# A nanobody against a Pseudomonas DUF1289 protein

A glutamine on a helix of the target, a DUF1289 domain-containing protein from Pseudomonas, stood out at this site: the starting nanobody's CDR1 met it with both backbone and side chains. Nearby lay a glutamate and a loop, both facing CDR2.

Target sequence: MNRIKTPCIGLCSTVYGDAVCRGCKRYDDEIIAWNGYDEARKGAVMQRLDGWLAQAMRDRCEVVDVERLLAGAKVLGVHGGSRAFVHHCAYEVIRRGARVITALEDYGIRLLPAVASLPLDELRDLLDQAVFQMAVQASTA

Starting nanobody: QVQLVETGGGLVQPGGSLRLSCTASGFPAGMNFRTWYRQAPGKQRELVAVINTKSGYTNYTDSVRGRFTISRDNTKNMVYLQMNSLKPEDTAVYYCNVATSLSWGQGTQVTVSS

Modelled complex:
Amino acid sequence: MNRIKTPCIGLCSTVYGDAVCRGCKRYDDEIIAWNGYDEARKGAVMQRLDGWLAQAMRDRCEVVDVERLLAGAKVLGVHGGSRAFVHHCAYEVIRRGARVITALEDYGIRLLPAVASLPLDELRDLLDQAVFQMAVQASTA
Amino acid sequence: QVQLVETGGGLVQPGGSLRLSCTASGFPAGMNFRTWYRQAPGKQRELVAVINTKSGYTNYTDSVRGRFTISRDNTKNMVYLQMNSLKPEDTAVYYCNVATSLSWGQGTQVTVSS
């Protein structure tokens, strides 16, 4: 049986009252109910997270080689890397590798001109803040 | 609620200058990045400039590098785009944002024409 792994990165123990986890960007009710979701519902959550990351990456970086991405994700210890959620995988590579990666191209990720000289930890923070803002805006709709 | 207000657009001759202003409110604390985008008639919206208001990092798309300067005034919670040596191809509606495309202001029209 295929199981979608939790997107939790160890930062989901947010203070009571936050609508959106700062780490995984899920809504608080989704975190509470996650273990009771079937695979279709877990997949819908992951597709939403992947879609927000795709939007955050637009004009900034792009996945140009999925095989290299998946291989690099394994080397970095990114568990659950998947073709189904390539932007989430790419973000996790950047997040986990921000201080050790010297060439993102080795991980199948190309930087576009507007961020080409941005330190990877600042690129990580840019993407993180963009997705968090999308999640917060969506949560108040 | 989230609000993005762009001002400072107008009609200007080639070689002229304009300064755009952006206020962004209603966003979570710690949102340090501000971006300027533009959308020309018949084209997709494109990123123009980015600033990290905490670190001071800036960068630009190649077509405006050396002509446009993004800057900040953190005491007024303002971000600016100084546009010099304007060309007809800079004609567009200019938008600012907090590193996202979910919520957009009305934008401010810049028209460069003789």

The glutamine was target Gln129, the glutamate was Glu122, and the loop ran from Pro113 to Pro119. Numbering is sequential along each chain and follows no antibody scheme. All structures and binding effects here were computed and should not be taken as experimental findings. Each round made one or two swaps in the incumbent, the best design up to that point.

## CDR2 and the target loop

In round 1, Ala29Leu/Asn59Leu in the nanobody's binding region was predicted to favor binding, and the variant became the incumbent. In CDR1, Leu29 made a backbone hydrogen bond to target Arg22, which alanine had only grazed. In CDR2, Leu59 traded asparagine's hydrogen bonds with target Ala114 and Ser117 for nonpolar contact with Val115. Binder Tyr57 gained a bond to the target's Ser117 backbone, while binder Tyr37 lost one to target Arg60. Neither swap could be credited alone.

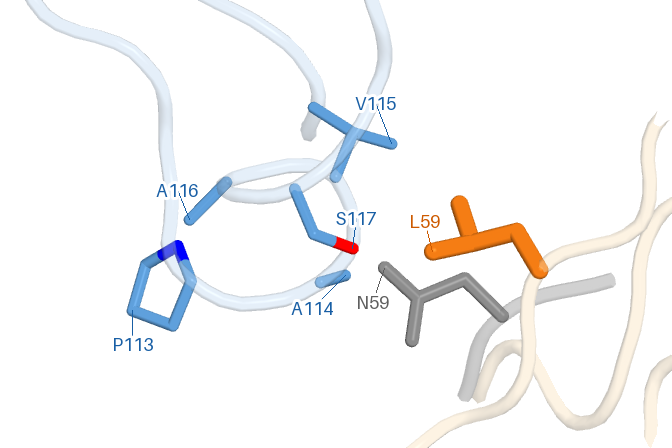
Asn59Leu beside target Pro113 to Ser117, with the old side chain gray, the new one orange and target residues blue. Only one of the repeated predictions is pictured each time, with dashes for its possible hydrogen bonds; the description keeps to bonds found in a majority of the models.

With Tyr57Thr swapped in for round 2, the nanobody ended up a stronger predicted binder and took over as incumbent. The tyrosine had bonded to the backbone of target Ser117 and lain against Leu118, Pro119 and Glu122. Threonine instead hydrogen-bonded to Glu122, joining binder Asn52 and Ser55. A short hydroxyl side chain suits a carboxylate, which may have outweighed the loss of some CDR1 contacts, including Leu29's new bond.

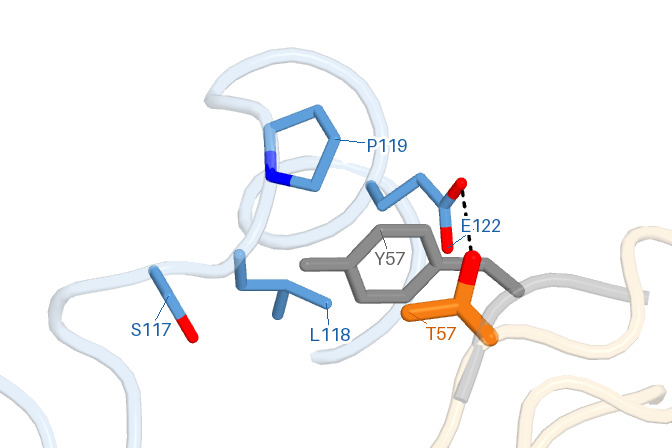
Tyr57Thr with target Ser117, Leu118, Pro119 and Glu122.

According to the prediction, round 3's Leu59Ser variant bound far better than the incumbent, and it was carried forward. Leucine had only rested against target Val115 and Leu118. Serine kept those contacts and hydrogen-bonded to the backbone of Ala114, Ala116 and Ser117. It was probably small enough to settle into the loop and reach peptide groups that a hydrocarbon side chain could not satisfy.

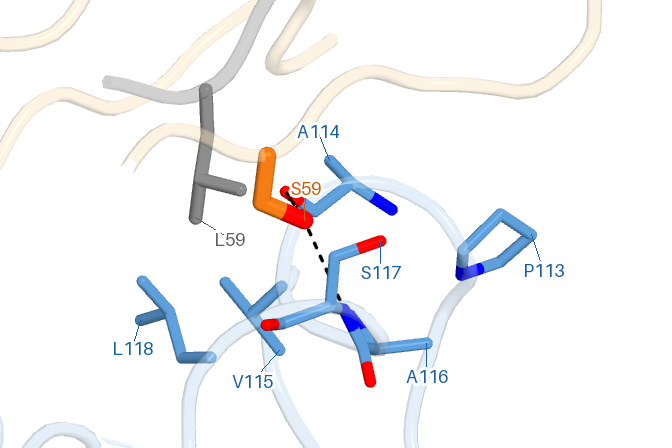
Leu59Ser with target Pro113 to Leu118.

## CDR3 and the helical face

In round 4, Ala99Asp/Thr100Asn in CDR3 was computed to disfavor binding, so the incumbent stayed. Binder Ala99 and Thr100 had together covered target Gln129, Ala130 and Gln133. Asp99 hydrogen-bonded to Gln129 but lost alanine's backbone bond to target Arg60, while Asn100 bonded to target Gln55, Arg58 and Arg60. Binder Gly30 also lost its bond to Gln129. The new polar contacts apparently did not repay those given up.

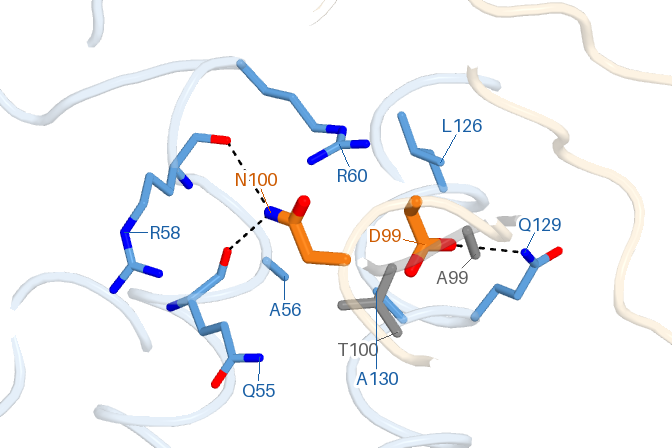
Ala99Asp/Thr100Asn with target Gln55, Arg58, Arg60, Gln129 and Ala130.

## Binder position 59, CDR1 and CDR3

Swapping in Ser59Glu for round 5 left a far weaker predicted binder. It could not be placed reliably on the target, so no new contacts could be read. A longer, charged side chain that cannot donate hydrogen bonds was plausibly a poor substitute for serine against the loop backbone.

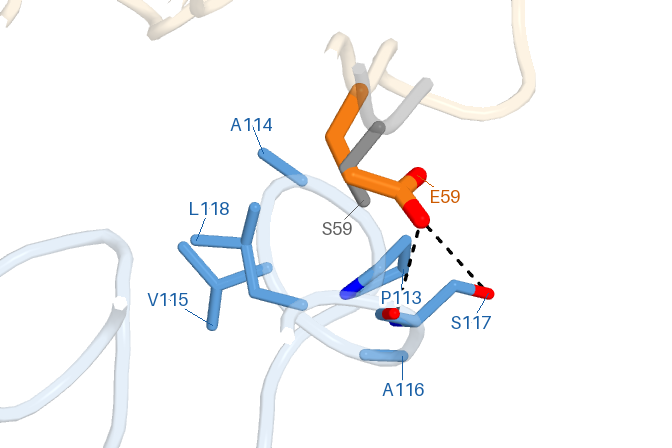
Ser59Glu with target Pro113 to Leu118.

The prediction for round 6 had the Ser59Trp variant binding far worse than the incumbent. Its position on the target was also uncertain. The bulky indole may simply not have fitted where serine had.

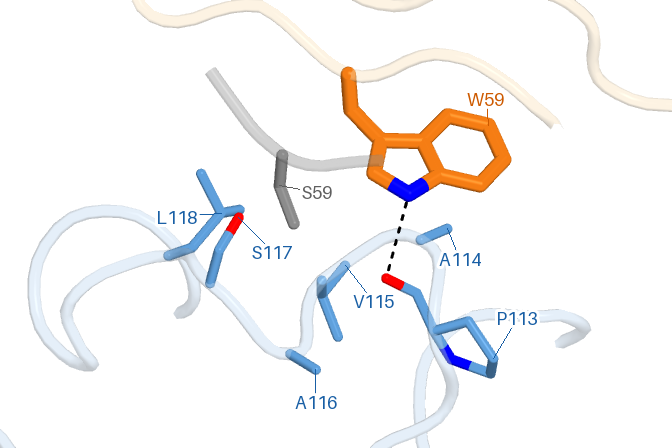
Ser59Trp with target Pro113 to Leu118.

In round 7, Leu29Trp in CDR1 had a roughly neutral influence on modelled binding, and leucine was retained. Leucine had only brushed target Arg22, and tryptophan found no lasting partner, suggesting that this side chain contributed little.

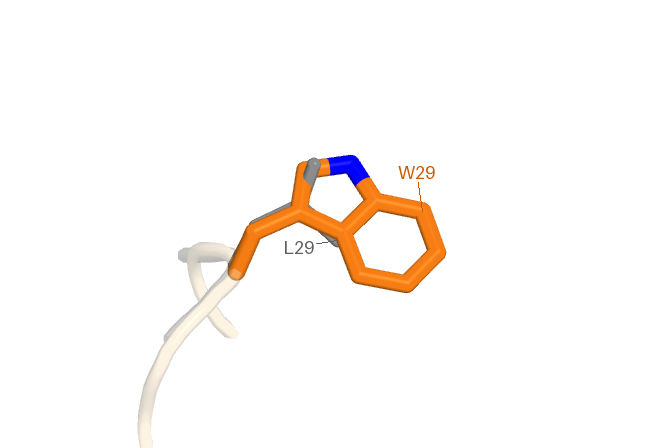
Leu29Trp, with no target residue near enough to be drawn.

With Ser59Thr/Thr100Gln in round 8, the nanobody came out a weaker predicted binder than the incumbent. Thr59 kept the hydrogen bond to the backbone of target Ala114 but not those to Ala116 and Ser117. Gln100 left target Ala130 and Gln133 for Gln55, Ala56 and Met134. Threonine's extra methyl may have hindered its fit in the loop, though either swap could have caused the decline.

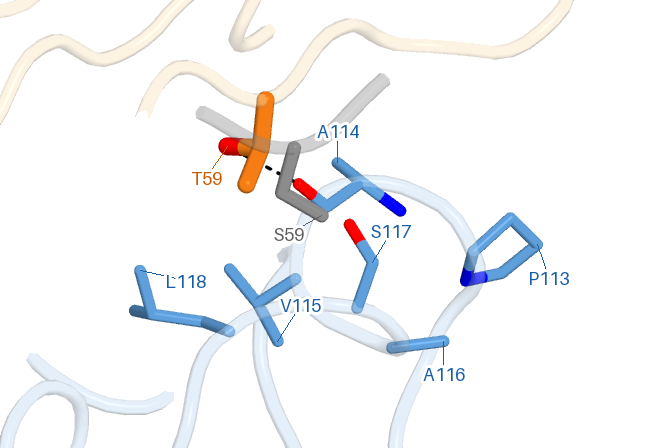
Ser59Thr with target Pro113 to Leu118.

As modelled, round 9's Ser59Met/Ala99Pro variant bound far worse, and no dependable arrangement of the complex emerged. Methionine lacked serine's hydroxyl, and proline might have distorted the backbone through which binder Ala99 bonded to target Arg60. Their effects could not be separated.

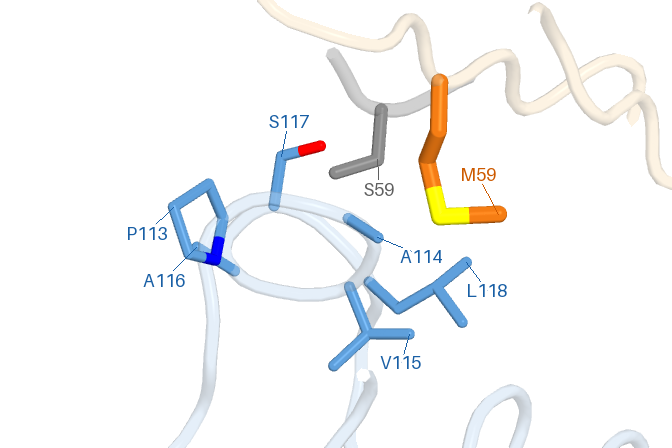
Ser59Met with target Pro113 to Leu118.

In round 10, Asn32Ser in CDR1 was predicted to be about neutral for binding and was not adopted. Serine preserved the backbone hydrogen bond to target Gln129 and added one from its side chain, without evident benefit.

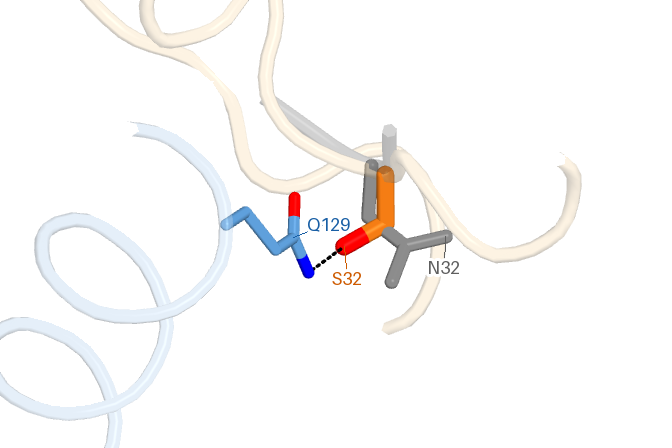
Asn32Ser with target Gln129.

Putting in Ser59Tyr for round 11 gave a far weaker binder in the prediction. Tyrosine touched target Leu118 but made none of serine's bonds to the loop, and binder Asn52 and Ser55 lost contacts with target Glu122. A hydroxyl at the end of a large ring seemed unable to do serine's job, and the ring may have displaced CDR2.

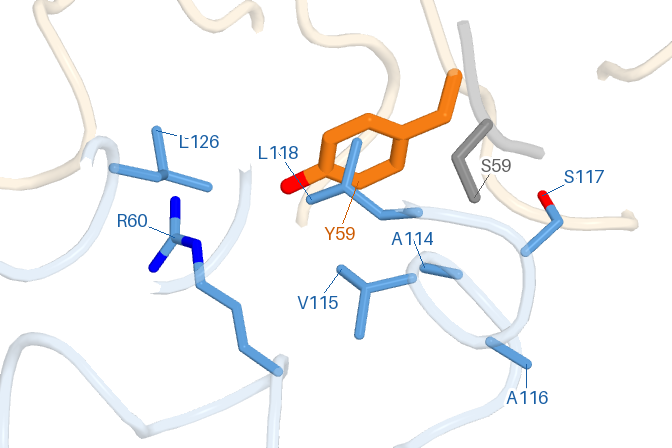
Ser59Tyr with target Arg60, Ala114 to Leu118, and Leu126.

Round 12's Gly30Asp/Ser59Thr variant was expected to bind far worse than the incumbent. Asp30 formed a salt bridge with target Arg22 in place of glycine's backbone bond to Gln129. Thr59 again lacked the bonds to target Ala116 and Ser117. The salt bridge apparently could not offset these losses, though each swap's share was unknown.

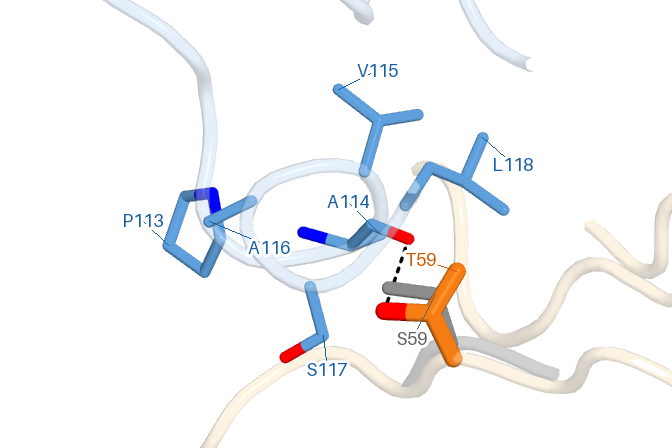
Ser59Thr beside target Pro113 to Leu118.

## Around target Glu122, Gln129 and Gln133

In round 13, Ser55Asp/Thr100Ile had little net influence on computed binding, and the incumbent stayed. In CDR2, Asp55 replaced a hydrogen bond to target Glu122 with a negative charge close to that carboxylate. In CDR3, Ile100 kept threonine's contacts with target Ala130 and Gln133, added Gln55 and Met134, and bonded to Gln133 through its backbone. Broader packing may have cancelled charge repulsion, but neither swap was tried alone.

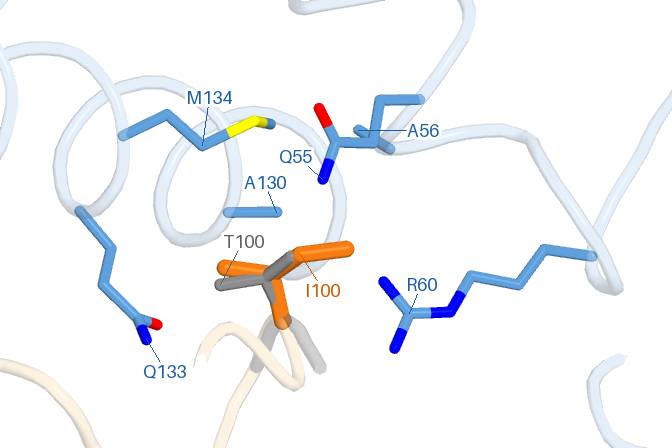
Thr100Ile with target Gln55, Ala130, Gln133 and Met134.

With Ala99Arg swapped in for round 14, the nanobody ended up a far weaker predicted binder. Alanine had sat against target Gln129 and Ala130, with its backbone bonded to Arg60. Arginine gave this up for a hydrogen bond to target Gln137, and binder Pro28 and Gly30 lost contacts with the helix. There was probably too little room for so long a side chain.

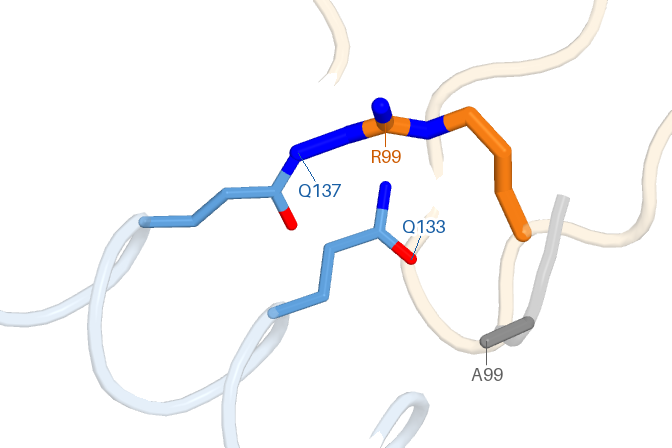
Ala99Arg with target Gln133 and Gln137, the old binder superposed on the new pose.

According to the prediction, round 15's Asn32Trp variant bound worse than the incumbent. The backbone bond to target Gln129 survived, and binder Thr100 gained contact with target Met134, so the contacts did not explain the decline.

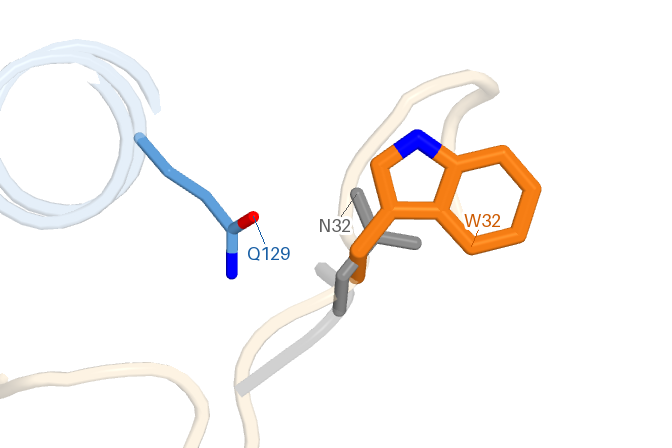
Asn32Trp with target Gln129.

## The whole interface

The best design was the incumbent from round 3. It differed from the start by Ala29Leu/Tyr57Thr/Asn59Ser and was predicted to bind far better, with a confidently modelled interface.

Final nanobody: QVQLVETGGGLVQPGGSLRLSCTASGFPLGMNFRTWYRQAPGKQRELVAVINTKSGTTSYTDSVRGRFTISRDNTKNMVYLQMNSLKPEDTAVYYCNVATSLSWGQGTQVTVSS

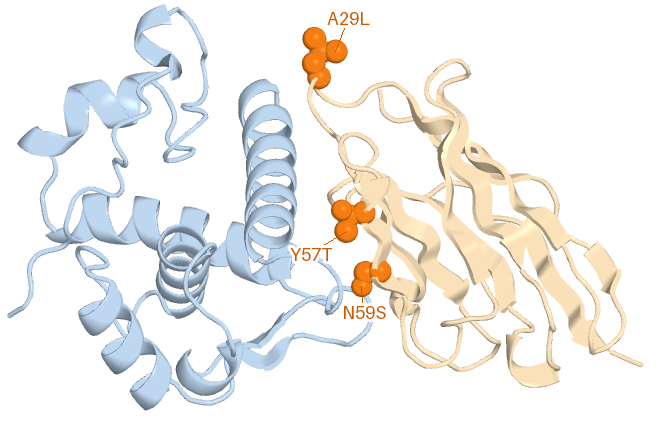
The final complex, with the target pale blue, the binder pale orange and the side chains changed from the start as orange spheres.

The predictions favored small hydrogen-bond donors in CDR2. Above all they favored serine at binder position 59, against the backbone of target Ala114, Ala116 and Ser117. Threonine at 57 was preferred to tyrosine and joined binder Asn52 and Ser55 around target Glu122. On the helix, the best design held target Gln129 with the backbone of binder Gly30 and Asn32 and the hydrophobic side chains of Met31 and Phe33. In CDR3, compact Ala99 and Thr100 lay over target Ala130, and binder Leu102 covered target Gln133, Met134 and Gln137.

The predictions tolerated tryptophan at binder position 29 and serine at 32. They disfavored bulky or acidic residues at 59, arginine at 99 and tryptophan at 32, as well as every paired swap that replaced Ser59 or Ala99, even when it brought new hydrogen bonds or a salt bridge.